User: The target is an RNA-directed DNA polymerase from Araneoidea, possibly just one domain of it.

Target sequence: MFLADTLSRAFPVNETVRDDPEMLNIVHTVSKHLPMIERRLAQFKKETELDPELKIVVKYIKEGWPKSYKSVDNSVKTYYKIKNNLYIQERLLFSNEKLIVPYSLRKYMLKLIHEAHFGIEKCEKRAREIMYWPGMNSDIETVVSECVICEKF

Starting binder: MRRRARRRRRRRRRRLIAARLFLAYMDKLEDFREARKSGSSDADDIRVQLEEILDAIERLQSS

The two are predicted to dock like this:
Amino acid sequence: MFLADTLSRAFPVNETVRDDPEMLNIVHTVSKHLPMIERRLAQFKKETELDPELKIVVKYIKEGWPKSYKSVDNSVKTYYKIKNNLYIQERLLFSNEKLIVPYSLRKYMLKLIHEAHFGIEKCEKRAREIMYWPGMNSDIETVVSECVICEKF
Amino acid sequence: MRRRARRRRRRRRRRLIAARLFLAYMDKLEDFREARKSGSSDADDIRVQLEEILDAIERLQSS
């Protein structure tokens, strides 16, 4: 059912998962939230494939980067600087260990990080550890500095 | 060589799991915000679920 594709890819069927209590807890947590995970993941895959800049980056990853920075498409020169960290897994783009957020989803991500800033202390820390896009730190600082709640003083 | 490739594959798989959990966290956080604004009694249950997801992410990244 809804567990088959995501869980089997994330947790290969083997004895290691069944014998590891911490991994078993993680499997149960993923299973509990699987419908939301699948919906959001499909959104990220779709928006990554539609993103004009990420299309170019994915093409460079698959076919090779230009030999020089000057030859790189101007819109993705920031990705050239980290090209050795980039890879594709399951139709998603990663920089090392961080999921690259397509442009269309960045405002939504910033909104959630900002709202967690006032209620759940660890969300921003976790977002910075899991997600990436060029200028992400600056975008977070801008959203915080322009907070309407803070400005009512 | 094969052990190093296995460890790299495991790390990438764990990172994908962590990303998946954070995406669930994002949706639950939106539910939490709406529950708080409407004064719903569900807000406390949602907060517990948010903490469970963050704890799972932390355990996954530290292991």
């Amino acid at each position: 059912m809804f567990l088959a594709d995501t869980l089997s890819r994330a947790f290969p069927v083997n004895e290691t998962v069944r014998d590891d209590p911490e991994m078993l807890n993680i499997v149960h947590t993923v299973s509990k939230h699987l419908p939301m995970i699948e919906r959001r993941l499909a959104q990220f895959k779709k928006e990554t494939e539609l993103d004009p800049e990420l299309k170019i980056v994915v093409k460079y990853i698959k076919e090779g980067w230009p030999k020089s920075y000057k030859s790189v498409d101007n819109s993705v020169k920031t990705y050239y600087k980290i090209k050795n960290n980039l890879y594709i897994q399951e139709r998603l783009l990663f920089s090392n260990e961080k999921l690259i957020v397509p442009y269309s989803l960045r405002k939504y991500m910033l909104k959630l990080i900002h709202e967690a800033h006032f209620g759940i202390e660890k969300c921003e820390k976790r977002a910075r550890e899991i997600m990436y896009w060029p200028g992400m730190n600056s975008d977070i600082e801008t959203v915080v500095s322009e907070c309407v709640i803070c400005e009512k003083f | 060589m094969r052990r190093r490739a296995r460890r790299r594959r495991r790390r990438r798989r764990r990172r994908l799991i962590a990303a998946r959990l954070f995406l669930a966290y994002m949706d639950k956080l939106e539910d939490f915000r709406e529950a708080r604004k409407s004064g719903s009694s569900d807000a406390d249950d949602i907060r517990v679920q948010l903490e469970e997801i963050l704890d799972a992410i932390e355990r996954l990244q530290s292991s």

Where does the binder sit?

Reply: Its first helix lies across a largely helical, hydrophobic surface that includes target Ile37, Leu41, Leu112 and Ile130, with charged residues nearby. Its second helix reaches target Ile26, His33 and Arg126. All structures and binding effects here are computed, and none comes from an experiment.

User: Call the best design so far the template, beginning with this one. What happens on changing binder leucine 23 to phenylalanine?

Reply: The mutant is predicted to bind far better and becomes the template. In the first helix, Leu23 rests against target Arg40, Leu41 and Phe44. Phe23 keeps those neighbors and also reaches Ile37 and Leu99, so the ring probably fills a hydrophobic pocket that leucine leaves partly empty.

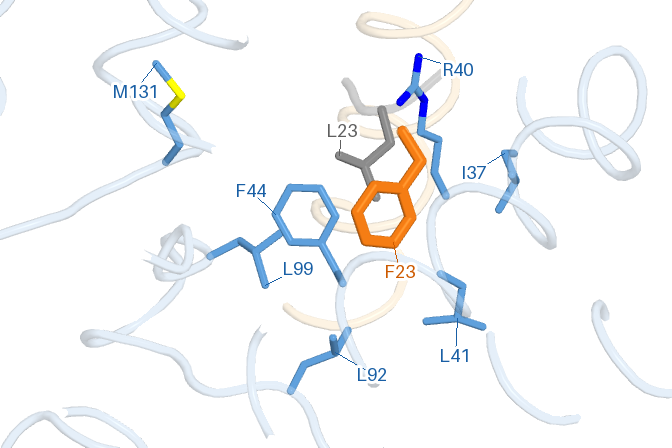
Leucine 23 to phenylalanine near target Ile37, Leu41, Phe44 and Leu99, with the old side chain gray, the new one orange and target residues blue. The close-ups each come from a single predicted structure, whose polar contacts are dashed; the text follows the consensus of the predictions, so the two can differ.

User: And leucine 16 to phenylalanine, earlier in that helix?

Reply: The calculation disfavors it, so Leu16 stays. Leucine touches target Glu90, while the ring adds Leu41, Gln89, Leu92 and Phe94. However, binder Arg12 and Arg15 lose their hydrogen bonds with target Gln89. The ring may disturb its neighbors, though the contacts leave the cause uncertain.

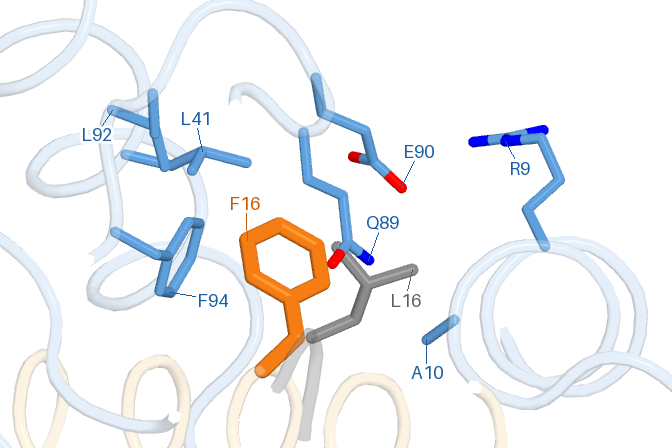
Leucine 16 to phenylalanine, with target Leu41, Gln89, Glu90, Leu92 and Phe94.

User: What about glutamate 30 to phenylalanine?

Reply: This mutant is predicted to bind worse and is set aside. Glu30, in the first helix, hydrogen-bonds to target Tyr108 and touches Leu112. Phenylalanine only grazes them and has no group to accept that bond, so it seems to give up a polar anchor for little return.

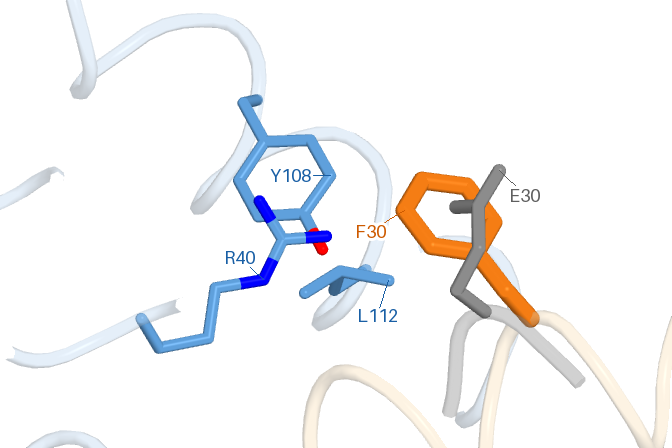
Glutamate 30 to phenylalanine, with target Arg40, Tyr108 and Leu112.

User: How does leucine 16 to tyrosine fare?

Reply: Predicted binding is about the same, and the template stands. Tyr16 keeps target Glu90 and adds Pro12, Leu41, Gln89 and Phe94, while binder Arg12 again loses its backbone hydrogen bond with Gln89. Gains and losses may cancel, but why tyrosine fares better than phenylalanine is unclear.

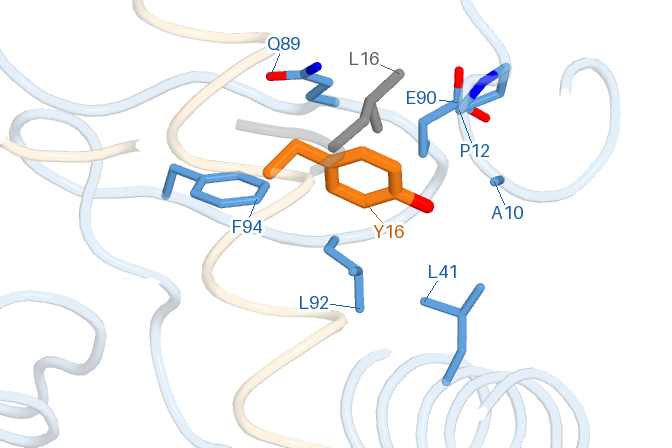
Leucine 16 to tyrosine, with target Pro12, Leu41, Gln89, Glu90 and Phe94.

User: Suppose alanine 18 to valine, glutamate 30 to methionine and arginine 36 to asparagine come together?

Reply: The combination is disfavored, and none is kept. Along the first helix, Val18 gains contact with target Ile130. Met30 still touches target Leu112 but loses the hydrogen bond to Tyr108, and Asn36 loses arginine's bond to the backbone of target Glu115. Those lost bonds are plausible causes, though no single edit can be blamed.

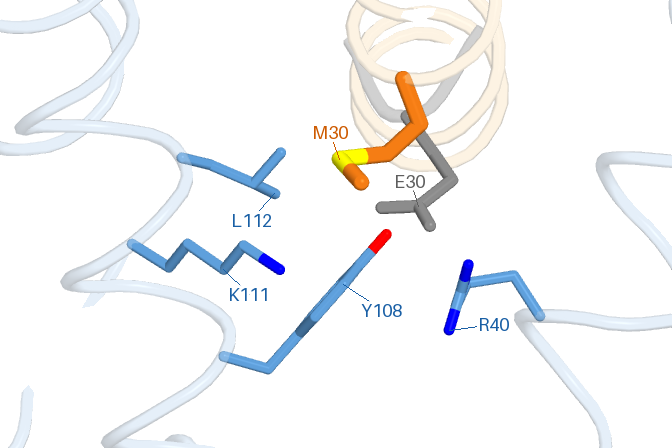
Glutamate 30 to methionine, with target Arg40, Tyr108 and Leu112.

User: What does arginine 15 to tyrosine do?

Reply: The calculation favors it, making this mutant the template. Arg15, in the first helix, touches target Tyr87, Gln89, Phe94, Asn96 and Glu97, with a hydrogen bond to Gln89. Tyr15 keeps only Phe94, Asn96 and Glu97, while binder Leu16 gains contact with Phe94. A rigid ring may suit this strand and loop surface better than a flexible, charged chain.

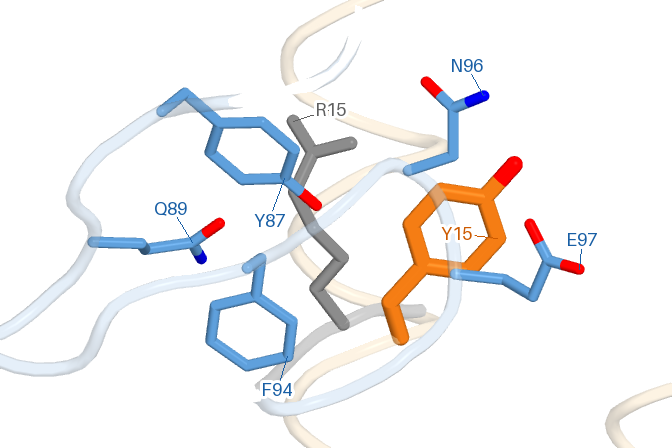
Arginine 15 to tyrosine, with target Tyr87, Gln89, Phe94, Asn96 and Glu97.

User: In the second helix, what about isoleucine 53 to histidine?

Reply: Binding is predicted to be worse, so Ile53 remains. Isoleucine sits against target His33, whereas histidine touches Thr29 instead. A branched hydrophobic side chain probably fits beside His33 better than a polar ring does.

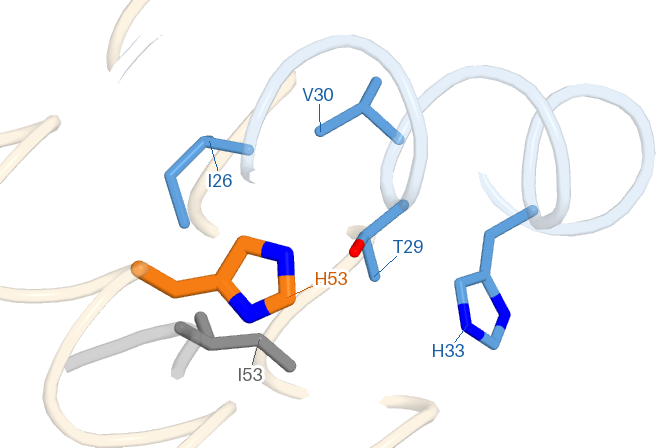
Isoleucine 53 to histidine, with target Thr29, Val30 and His33.

User: Take aspartate 27 to serine, lysine 28 to leucine and arginine 33 to phenylalanine together.

Reply: This mutant is predicted to bind better, and all three first-helix edits enter the template. Ser27 replaces salt bridges to target Arg39 and Arg40 with hydrogen bonds, still touching Met36. Leu28 keeps target Met36 but lets go of His33. Phe33 gives up a salt bridge with target Glu115, lies against Glu115 and Ala116, and removes a positive charge near Lys111. Less repulsion and more nonpolar contact could both help, but the credit belongs to the set.

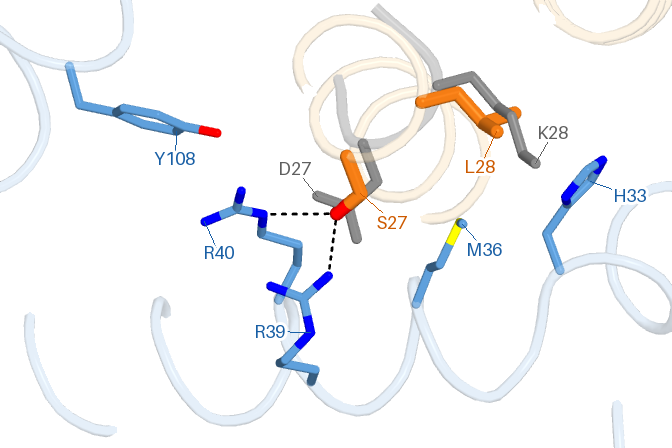
Aspartate 27 to serine and lysine 28 to leucine, with target His33, Met36, Arg39 and Arg40.

User: On this template, what does leucine 16 to phenylalanine do?

Reply: The prediction hardly moves, and Leu16 stays. The ring keeps target Glu90 and Phe94, trading Gln89 for Leu41 and Leu92. The same edit is disfavored on the earlier template, so its effect appears to depend on the surrounding binder residues.

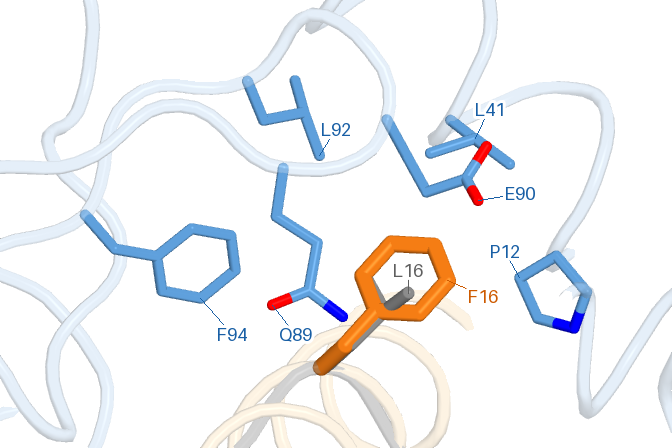
Leucine 16 to phenylalanine, with target Leu41, Glu90, Leu92 and Phe94.

User: And glutamine 61 to lysine, near the end of the second helix?

Reply: The calculation has no real preference, so the template is unchanged. Gln61 only brushes target Arg126, Glu129 and Ile130. Lysine forms a salt bridge with Glu129 but approaches the positive Arg126, and attraction may offset repulsion.

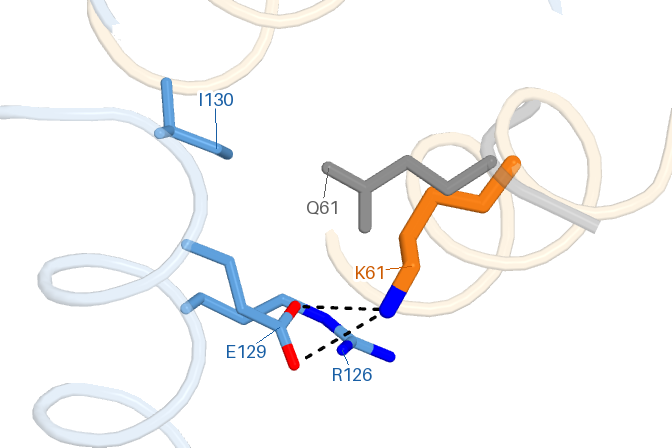
Glutamine 61 to lysine, with target Arg126, Glu129 and Ile130.

User: What if the charge is reversed with arginine 13 to glutamate?

Reply: It is predicted to bind about as well and is not carried forward. Arg13, in the first helix, makes only faint contact with target Gln89. Glu13 hydrogen-bonds to that residue, touches target Ala10 and forms a salt bridge with target Arg9. It also sits near the negative Glu90, which may cancel the benefit.

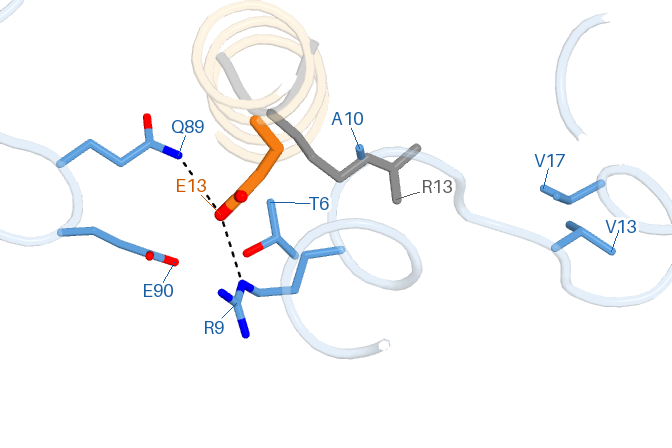
Arginine 13 to glutamate, with target Arg9, Ala10, Gln89 and Glu90.

User: How about tyrosine 15 to glycine, leucine 16 to phenylalanine and arginine 47 to histidine at once?

Reply: The calculation disfavors this mutant, and the template holds. Gly15 loses nearly all of tyrosine's contact with target Phe94, Asn96 and Glu97, while Phe16 keeps leucine's partners. In the second helix, His47 loses arginine's hydrogen bond to the backbone of target Gly119. Phe16 alone is neutral on this template, so suspicion falls on the other two edits, especially as glycine tends to destabilize helices.

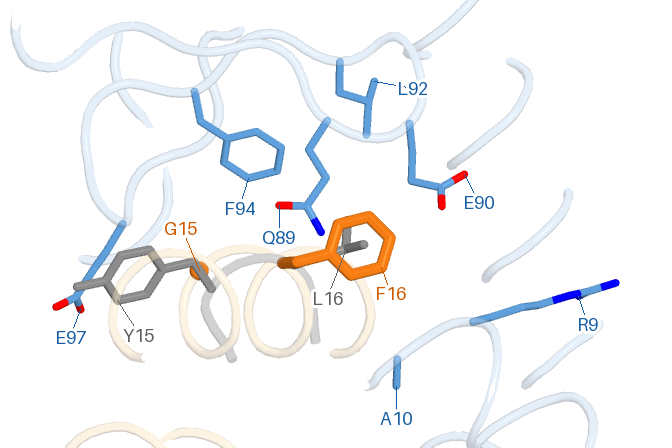
Tyrosine 15 to glycine and leucine 16 to phenylalanine, with target Gln89, Glu90, Phe94 and Glu97.

User: What comes of arginine 20 to leucine?

Reply: The mutant is predicted to bind better and takes over as the template. Arg20, midway along the first helix, touches target Ile37, and Leu20 reaches both Ile37 and Leu41. Leucine probably matches this oily patch while avoiding the cost of partly burying a charge.

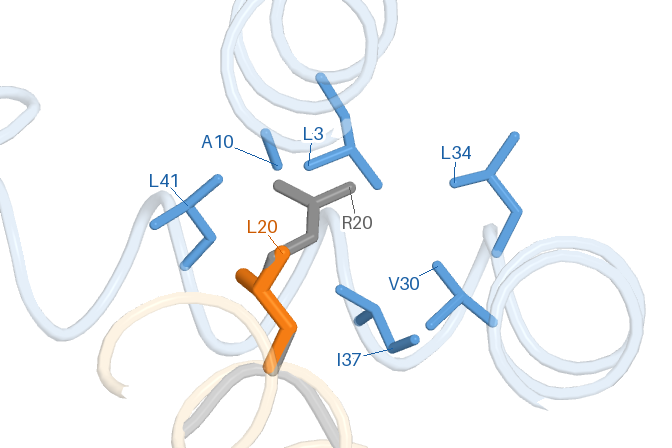
Arginine 20 to leucine, with target Val30, Leu34, Ile37 and Leu41.

User: And arginine 59 to isoleucine?

Reply: Predicted binding is essentially unchanged, so Arg59 stays. This second-helix arginine forms a salt bridge with target Glu22, while isoleucine leans against Glu22 and Ile26. The two kinds of contact seem to be worth about the same here.

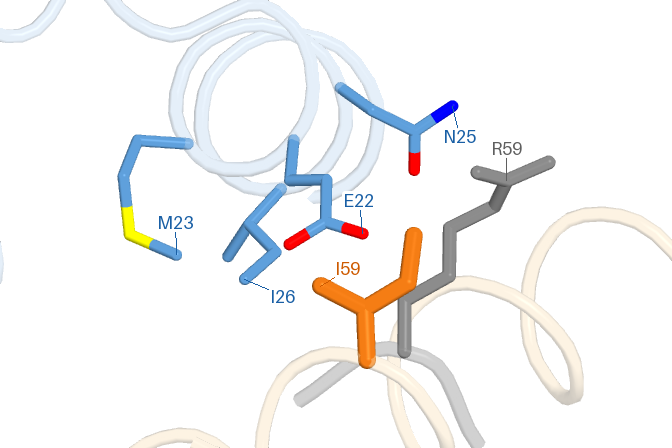
Arginine 59 to isoleucine, with target Glu22 and Ile26.

User: What about glutamine 61 to isoleucine?

Reply: That edit is disfavored and dropped. Glutamine's faint contacts give way to firmer contact with target Glu129, a charged partner poorly matched to a nonpolar side chain. Since lysine is tolerated, this position may prefer polar residues.

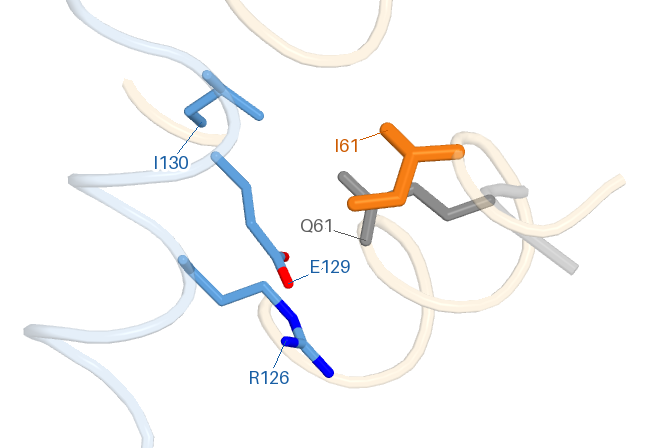
Glutamine 61 to isoleucine, with target Arg126, Glu129 and Ile130.

User: How does glutamate 58 to glycine compare?

Reply: It comes out about level in the calculation, and Glu58 is retained. The second helix loses this residue's salt bridge with target Arg126, but the backbone of binder Leu54 gains a hydrogen bond to that arginine. Either this compensates or the bridge contributes little.

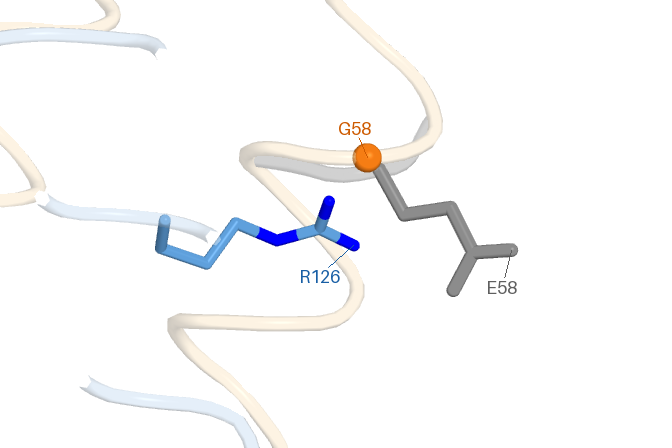
Glutamate 58 to glycine, with target Arg126.

User: And leucine 50 to isoleucine?

Reply: No real change in binding is predicted, so the template stays. Leu50, in the second helix, just skims target Ile120. Isoleucine makes fuller contact, but binder Leu54 loses touch with target Lys122. The similar hydrophobic side chains appear interchangeable here.

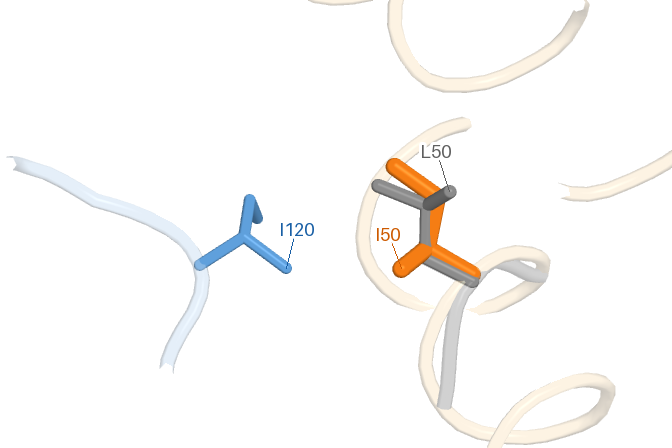
Leucine 50 to isoleucine, with target Ile120.

User: Which design comes out best overall?

Reply: The template carrying Tyr15, Leu20, Phe23, Ser27, Leu28 and Phe33 is predicted to bind far better than the starting binder, with a confidently modelled interface.

Final sequence: MRRRARRRRRRRRRYLIAALLFFAYMSLLEDFFEARKSGSSDADDIRVQLEEILDAIERLQSS

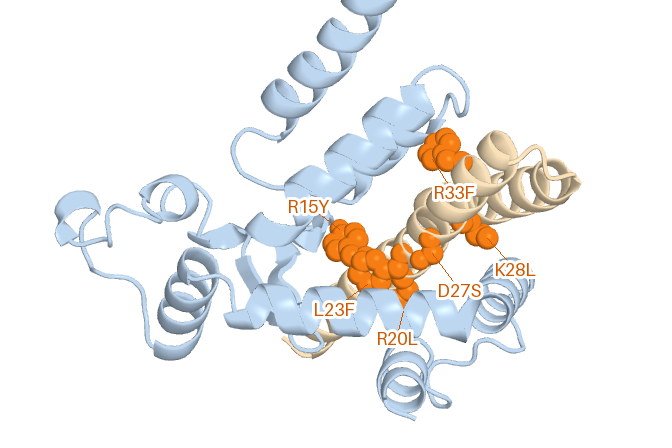
The final complex, with the target pale blue, the binder pale orange and side chains that differ from the start as orange spheres.

User: So what does this target want from a binder?

Reply: The predictions favor a hydrophobic face on the first helix. Binder Phe23, the largest gain, sits among target Leu41, Phe44 and Leu99, with Leu20 beside Ile37 and Tyr15 against Phe94. Binder Phe22 and Met26, never varied, extend that face toward target Ile130 and Leu112. Ser27, Leu28 and Phe33 are favored as a group.

Beyond that core, the predictions favor keeping binder Glu30 bonded to target Tyr108, a hydrophobic residue such as Ile53 beside target His33, and a polar side chain at binder position 61. Binder positions 13, 50, 58 and 59 tolerate the replacements tried.

They argue against arginine at binder position 20, phenylalanine at 30, histidine at 53 and isoleucine at 61. Aromatic rings at 16 add contacts without improving predicted binding, so extra bulk appears useful only where the target has a pocket to suit it.